Client: The target is an anti-sigma factor antagonist from a Streptomyces species, possibly just one domain of it: MGCIEDLERGEQGVTDDVQRRVVHVGGEMDVDRAPMLRHALHTAITEPGGPAEIVVDLSDLSFCDSSGLSVLVNARPTAAEHGRRISLRNPQPQFRRLLEMSGADALFPITDS

My starting binder is this nanobody: QVQLQESGGGLVQAGGSLRLSCAASGSTADIYNMGWYRQAPGKEREFVAGINLFGLTKYADSVKGRFTISRDNAKNTVYLQMNSLKPEDTAVYYCAVSQTISVDGFRFPEEDNDYWGQGTQVTVSS

The two are predicted to dock like this:
């Protein structure tokens, strides 16, 4: 009769105490698509009354070059000016390696789930 | 809070057309992705079409070339133009919207949707 965790999972799907704005990035990020990511981050950062936590979901991002990485890094000071924090969620192996080689993994909280 | 009102469903003969509308009302300033899903009797609900903040669209293979999604941001309304309808298109069609900002227009996972409409029946007779 181990039902308590199942009920908590159903209820935990509505996380009331910490609000997050999710920015979902998929496919391959390069110089041609980097401006769209910049705009998406700016939208989340400047959203009136928006959540302080901005989570970039990378679970569908199979490739990201330095242009996409630069957009993420450069968004940090703007986010801070608006009282917002950027974290990364579920980076795939290629991007995780880019984060590590560049040292940018020290700049962002990273979660895997 | 966001409320979704679907309209435009009904009965149509095969080869015909319908246009679905879904108007979002309430606290809509942070609604970024909008889409349509459908559920036929005895089947799992499936993705039909989606449109992101930037106007990029994605379609299920079964409707590509026949259905067109569009949005009117001033009215917070998403549309689905359904042409060349087939009996296989018979389903309840659901509007759904998400507060997730999607950069690529090719992924609209069902679990990302924060609000769902009640559904509108589309019936295509042969």
């Amino acid at each position: 009769m181990g039902c308590i965790e199942d009920l908590e999972r159903g209820e935990q799907g509505v996380t009331d105490d910490v609000q997050r704005r999710v920015v979902h990035v998929g496919g391959e990020m390069d110089v041609d698509r980097a401006p769209m990511l910049r705009h998406a981050l700016h939208t989340a950062i400047t959203e009136p009354g928006g959540p302080a936590e901005i989570v970039v979901d990378l679970s569908d991002l199979s490739f990201c070059d330095s242009s996409g990485l630069s957009v993420l890094v450069n968004a940090r000071p703007t986010a801070a000016e608006h009282g917002r924090r950027i974290s990364l969620r579920n980076p795939q192996p290629q991007f995780r390696r880019l984060l590590e080689m560049s040292g940018a993994d020290a700049l962002f909280p990273i979660t895997d789930s | 809070q966001v409320q979704l009102q679907e309209s435009g469903g009904g009965l149509v003969q095969a080869g015909g057309s319908l246009r679905l509308s879904c108007a979002a009302s309430g606290s809509t300033a942070d609604i970024y992705n909008m889409g349509w899903y459908r559920q036929a009797p005895g089947k799992e609900r499936e993705f039909v079409a989606g449109i992101n903040l930037f106007g990029l669209t994605k379609y299920a293979d079964s409707v590509k070339g026949r259905f067109t999604i569009s949005r009117d941001n001033a009215k917070n309304t998403v549309y689905l133009q359904m042409n060349s309808l087939k009996p296989e298109d018979t389903a309840v069609y659901y509007c759904a919207v998400s507060q997730t900002i999607s950069v690529d227009g090719f992924r609209f996972p069902e679990e990302d949707n924060d609000y769902w409409g009640q559904g509108t029946q589309v019936t295509v007779s042969s």

How does it sit?

Consultant: The structures and binding effects here are computed, not measured, however believable they seem. Numbering runs sequentially along each chain, with no antibody scheme.

CDR3 lies along a target strand, and the binder's Ile101 and Val103 make backbone hydrogen bonds with the target's Val22 and His24. Their side chains reach toward the neighboring helix, Ile101 to Ala40, Thr43 and Ala44, and Val103 to Met36 and Leu37. From CDR2, Phe54 and Leu56 rest on that helix, as does Tyr32 from CDR1. The binder's Asp30 and Arg107 form salt bridges with the target's Arg21 and Asp60, respectively.

Client: What does Q99R do?

Consultant: Gln99, in CDR3, has a backbone hydrogen bond to target Arg21. The variant ranks far worse. The arginine lies against Arg21 without that bond, and binder Leu56 loses its contact with target Met36. Bringing two positive side chains together is probably costly.

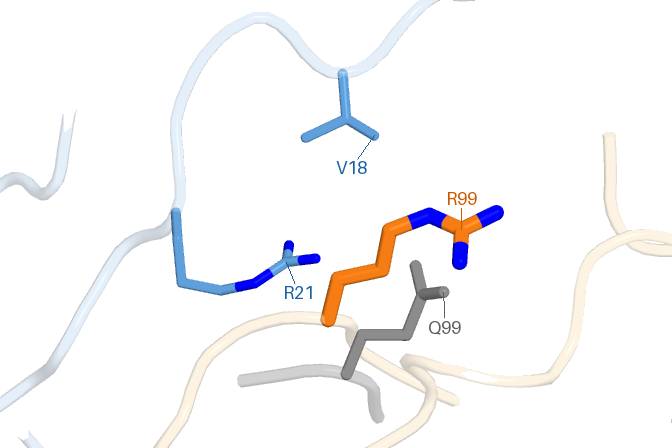
Q99R near target Val18 and Arg21, with the old side chain gray, the new one orange and target residues blue. In every panel, a dashed line is a polar contact in that particular model; the description keeps to bonds found in a majority of the models.

Client: And Y32S/D104Y?

Consultant: Tyr32 rests on target Thr43 and hydrogen-bonds to Glu47, while Asp104 in CDR3 lies against target Arg33. Predicted binding is weaker. Ser32 only grazes Arg21. Tyr104 meets Arg33 and Met36 and bonds to Gly26 through the backbone, and binder Arg107 gains polar contacts with target Asp57 and Ser59. Losing Tyr32's contacts may outweigh those gains, but the changes can't be separated.

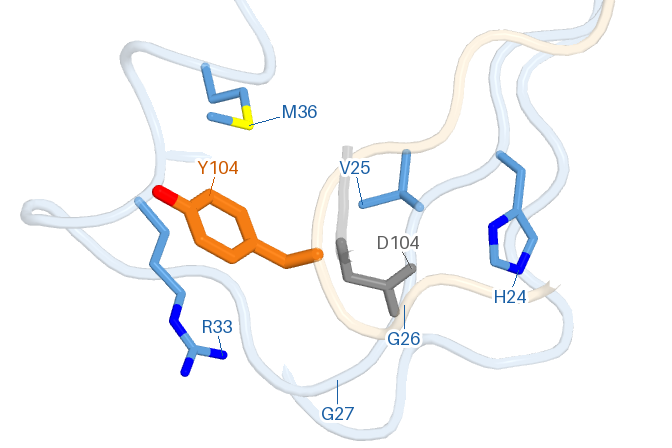
D104Y with target His24, Val25, Gly26, Gly27, Arg33 and Met36.

Client: What about L56W, in CDR2?

Consultant: Leu56 leans on Met36 of the target helix. With tryptophan the design ranks far worse, and no reliable binding arrangement emerges. The double ring may be too bulky, though there are no dependable contacts to confirm that.

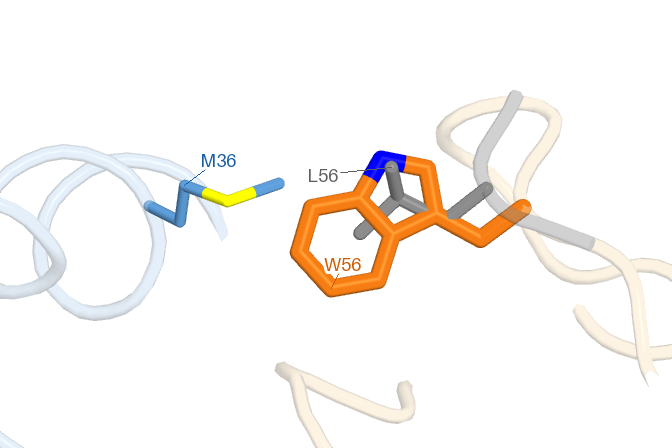
L56W beside target Met36.

Client: And L56Y?

Consultant: This replaces the same leucine on Met36, and it ranks worse. Tyrosine still reaches the methionine, so the contacts don't explain the drop. Possibly this spot suits a compact aliphatic side chain more than a ring.

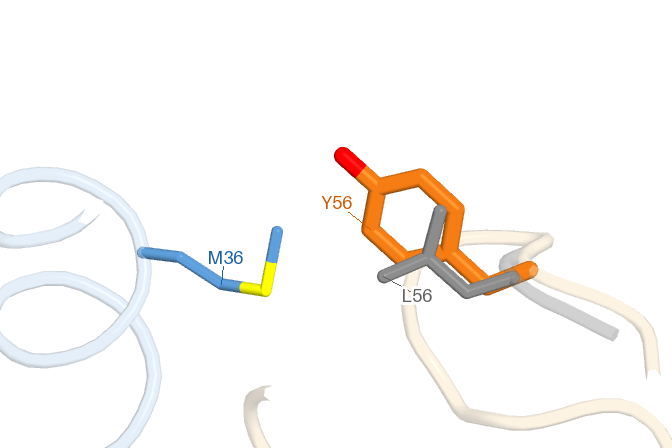
L56Y beside target Met36.

Client: How does A29N fare?

Consultant: Ala29, in CDR1, has no consistent contact with the target. Predicted binding is stronger, so this becomes the working design. Asn29 brushes Glu47 and Pro48 in a target loop. A polar amide may suit that edge, though such light contact is a thin explanation.

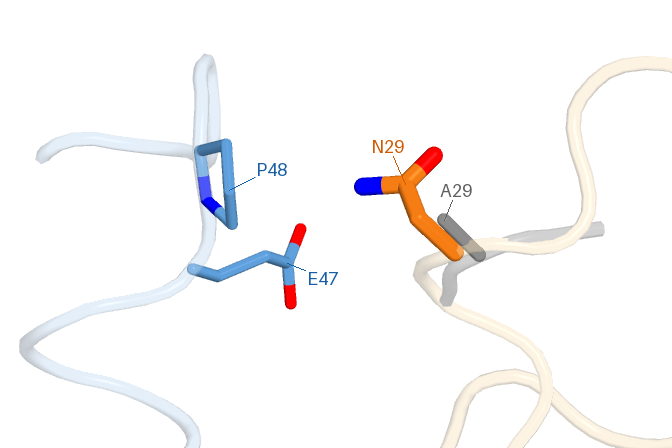
A29N near target Glu47 and Pro48.

Client: With Asn29 in place, what about Y32F?

Consultant: That removes the hydroxyl from the tyrosine touching target Thr43 and bonding to Glu47. The variant ranks far worse. Phenylalanine keeps the Thr43 contact and meets Arg21, but cannot make the hydrogen bond. Since only the hydroxyl differs, that bond probably matters a good deal.

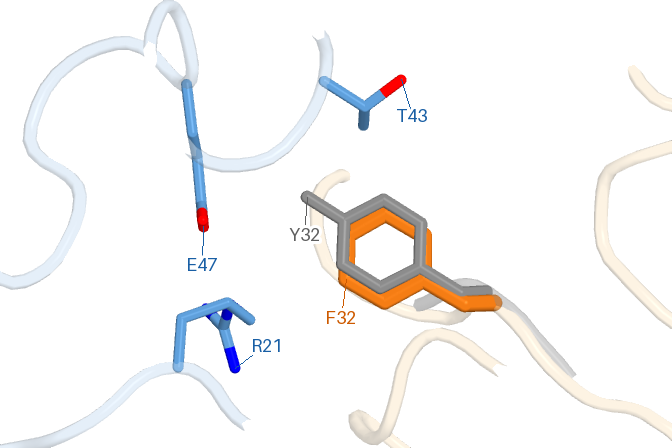
Y32F among target Arg21, Thr43 and Glu47.

Client: What happens with L53G?

Consultant: In the working design, Leu53 of CDR2 sits against target Thr43. Predicted binding is much weaker with glycine. That contact goes, and binder Tyr32 loses its bond to Glu47 while settling against Arg21. Leucine may help hold the tyrosine in position, and glycine may also loosen the loop.

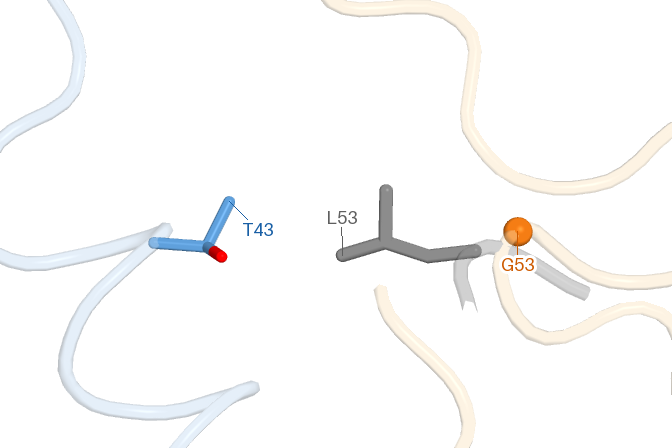
L53G near target Thr43.

Client: And I31L/Y32F together?

Consultant: Ile31 in CDR1 makes no lasting target contact, whereas Tyr32 has Thr43 and its bond to Glu47. The pair ranks far worse. Leu31 stays out of contact, and Phe32 again meets Arg21 and Thr43 without the bond. Y32F alone causes a large drop, so this says little about Leu31.

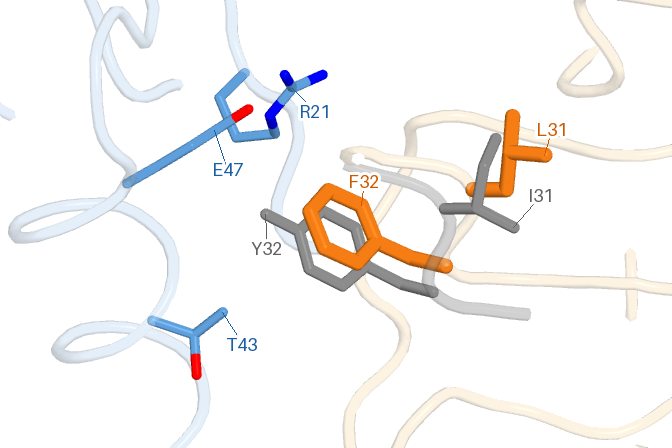
I31L/Y32F with target Arg21, Thr43 and Glu47.

Client: How does Q99R do on the design carrying Asn29?

Consultant: Gln99 still has its backbone hydrogen bond to target Arg21. Here too, predicted binding is much weaker. This time the bond survives, but the two positive charges are close. Repulsion would account for both arginine results better than a lost bond does.

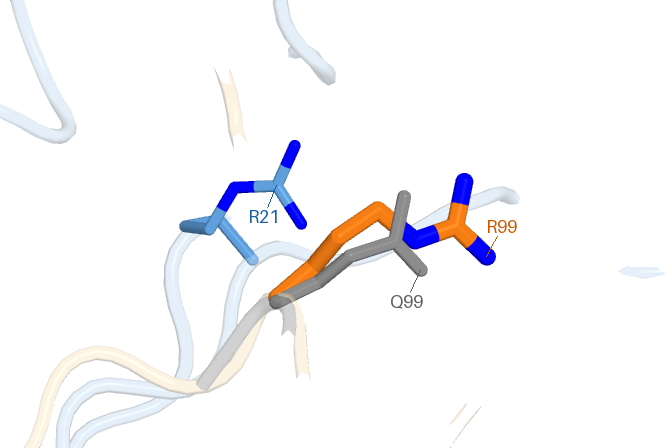
Q99R beside target Arg21.

Client: What about S102H?

Consultant: Ser102, between Ile101 and Val103 in CDR3, only skims target His24. The change ranks far worse. The new histidine lies against His24, while binder Arg107 loses the contact it has there in the working design. The ring may crowd this side of the paired strands, so a new contact need not be a gain.

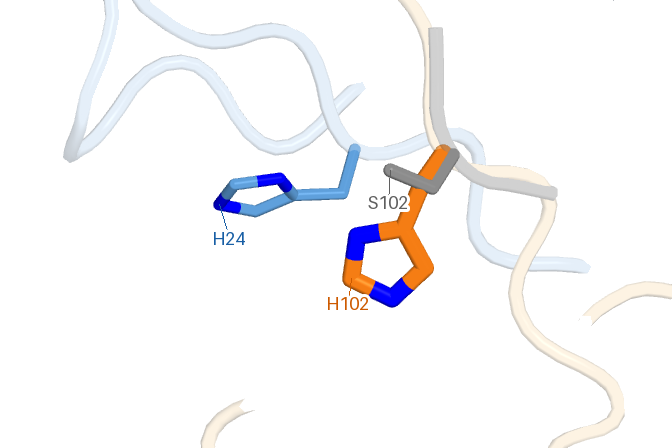
S102H beside target His24.

Client: And F106L?

Consultant: Phe106 is in CDR3, with no regular target contact. This variant ranks better and is carried forward. Leucine makes no steady contact either, and binder Arg107 comes off target His24, so the contacts don't explain the gain. An effect on the loop's own shape is possible. It also suggests that losing the Arg107 contact is not enough to explain S102H.

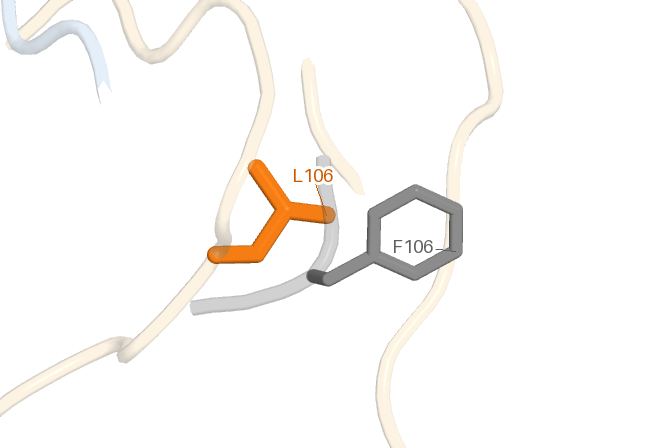
F106L, with no target residue close enough to be drawn.

Client: What does D104G/G105T do?

Consultant: By now Asp104 has a backbone bond to target Gly26 and a salt bridge with Arg33, while Gly105 lightly touches target His24, Gly26 and Gly27. Predicted binding is stronger, and both changes join Asn29 and Leu106 in the working design.

Gly104 only grazes Gly26, but binder Val103 and Thr105 now both make backbone bonds to it. Tyr32 gains contact with target Arg21, and Leu56 leaves Met36. Glycine's flexibility may let the strand pairing extend, outweighing the lost salt bridge, though neither change can be credited alone.

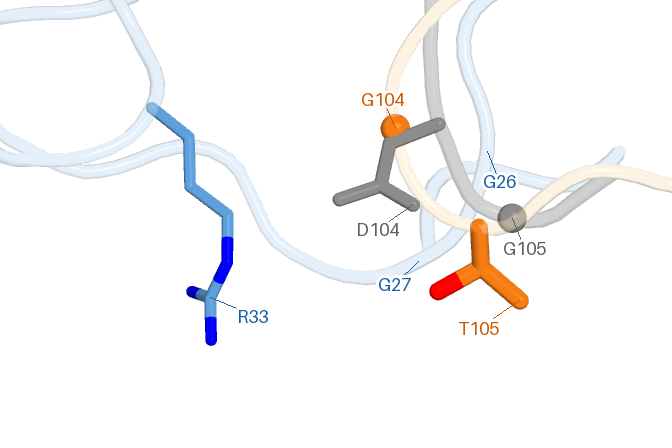
D104G/G105T with target Gly26, Gly27 and Arg33.

Client: And V103L?

Consultant: Val103 bonds through its backbone to target His24 and Gly26, with its side chain against Val25, Met36 and Leu37. Leucine ranks worse. All those contacts remain, so they offer no explanation. Valine's shorter, beta-branched side chain favors strand geometry and may fit the space more neatly.

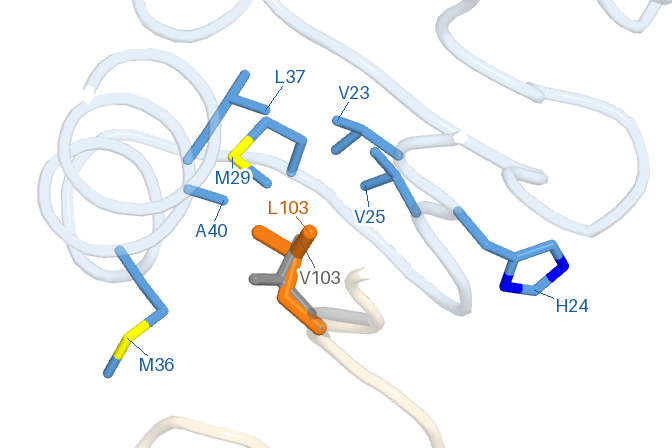
V103L among target Val23, His24, Val25, Met29, Met36, Leu37 and Ala40.

Client: How about Y32Q?

Consultant: Tyr32 now lies against target Arg21, Thr43 and Glu47, still hydrogen-bonded to the last. With glutamine, predicted binding is much weaker. Gln32 holds no steady contact and the binder shifts. Its Asp30 loses the salt bridge to Arg21 and its Phe54 leaves Met36 and Ala40, although Thr105 settles against Gly26. A flexible hydrogen-bond donor seems no substitute for a hydroxyl held on a rigid ring.

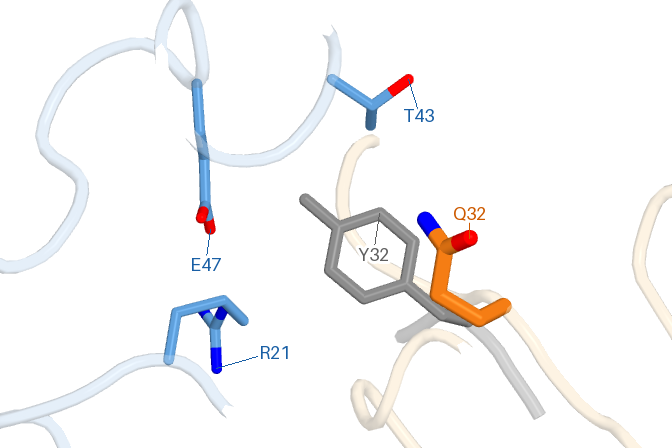
Y32Q with target Arg21, Thr43 and Glu47.

Client: What about L53K?

Consultant: Leu53 has only a glancing contact with target Thr43 in this design. The variant ranks far worse, and lysine finds no stable partner on the target. So small a lost contact hardly explains that. As with glycine, the cost may lie in how the binder's loops are supported.

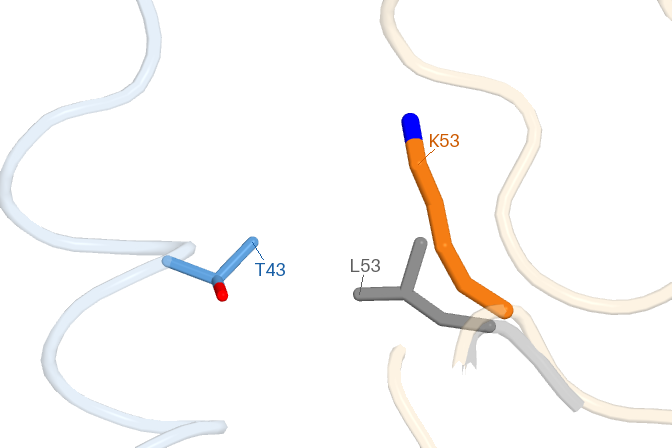
L53K near target Thr43.

Client: And next door, F54L?

Consultant: Phe54 covers Met36, His39 and Ala40 on the target helix. Predicted binding becomes much weaker. Leucine keeps no steady hold there, though binder Val103 picks up Ala40. Being hydrophobic is apparently not enough, and the patch probably needs the ring's reach and flat face.

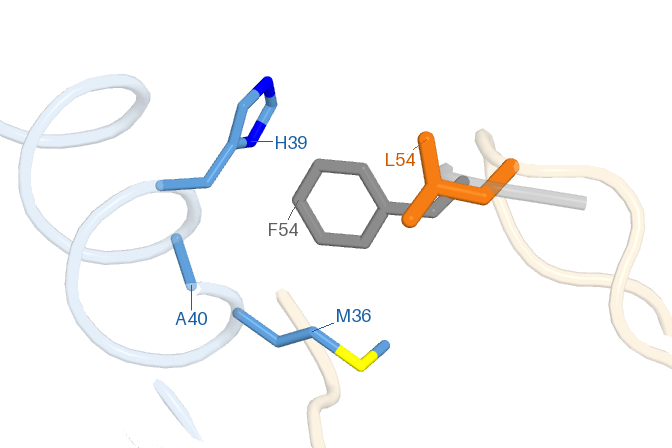
F54L with target Met36, His39 and Ala40.

Client: What happens with Y32F/L53W?

Consultant: Tyr32 touches target Arg21 and Thr43 and bonds to Glu47, and Leu53 just brushes Thr43. Together the changes rank far worse. Phe32 keeps Arg21 and Thr43 but loses Glu47, while Trp53 makes no consistent contact. The missing hydroxyl could account for the drop, leaving tryptophan's share unknown.

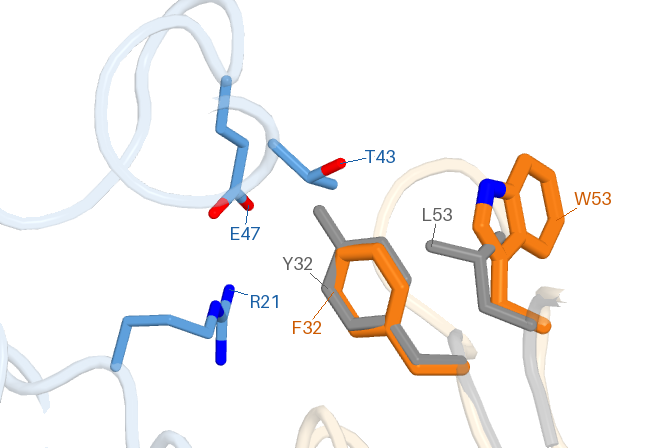
Y32F/L53W with target Arg21, Thr43 and Glu47.

Client: And G104R?

Consultant: Gly104 makes only light contact with target Gly26. Arginine gives much weaker predicted binding. It lies against target Arg33, like charge beside like, and binder Thr105 loses its backbone bond to Gly26. New contacts from Thr105 to His24 and from Asp30 to Glu47 don't compensate. Repulsion and a less flexible backbone may both contribute.

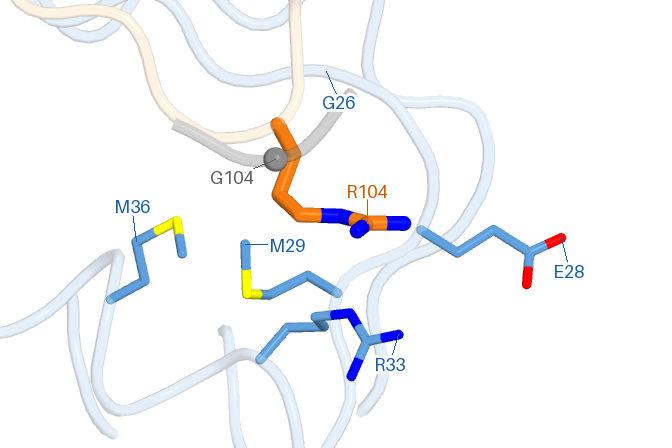
G104R with target Gly26, Glu28, Met29, Arg33 and Met36.

Client: What about Q99H?

Consultant: Gln99 now only skims target Arg21 and Val22. The variant ranks about the same, so the working design keeps glutamine. Histidine rests against Arg21, and binder Asp30 comes against target Glu47. Being mostly uncharged, histidine probably avoids the repulsion that arginine meets here.

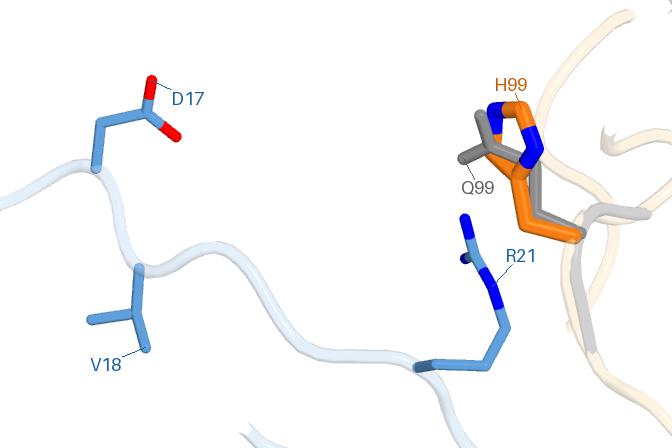
Q99H near target Asp17, Val18 and Arg21.

Client: Which design comes out best overall?

Consultant: The one carrying A29N/D104G/G105T/F106L. It ranks far better than the start, and its interface is predicted with confidence: QVQLQESGGGLVQAGGSLRLSCAASGSTNDIYNMGWYRQAPGKEREFVAGINLFGLTKYADSVKGRFTISRDNAKNTVYLQMNSLKPEDTAVYYCAVSQTISVGTLRFPEEDNDYWGQGTQVTVSS

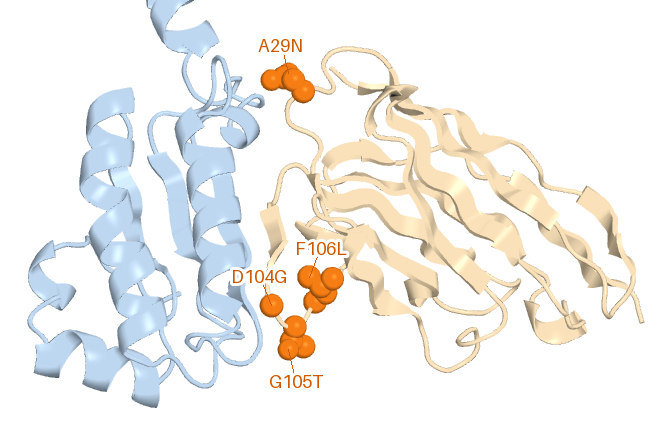
The final complex, with the target pale blue, the binder pale orange and side chains that differ from the start as orange spheres.

Client: So what does this target want from a binder?

Consultant: The predictions favor a CDR3 that pairs backbone to backbone with the target's Val22, His24 and Gly26. Binder Ile101 and Val103 supply hydrophobic side chains between that strand and the helix, with valine preferred over leucine at 103. Serine is preferred over histidine at 102, and Gly104 with Thr105 accompanies the longer pairing.

On the helix, they favor binder Phe54's aromatic ring across Met36, His39 and Ala40, and Tyr32, with its ring on Thr43 and its hydroxyl bonded to Glu47. The binder's Asp30 and Arg107 provide opposite charges for target Arg21 and Asp60, though neither is varied here. At the margins, the models prefer asparagine at binder position 29 and leucine at 53, 56 and 106, for reasons the contacts leave largely open.

They disfavor arginine at binder positions 99 and 104, which face target Arg21 and Arg33, bulky rings at 56 and 102, and giving up either Tyr32's hydroxyl or Phe54's ring.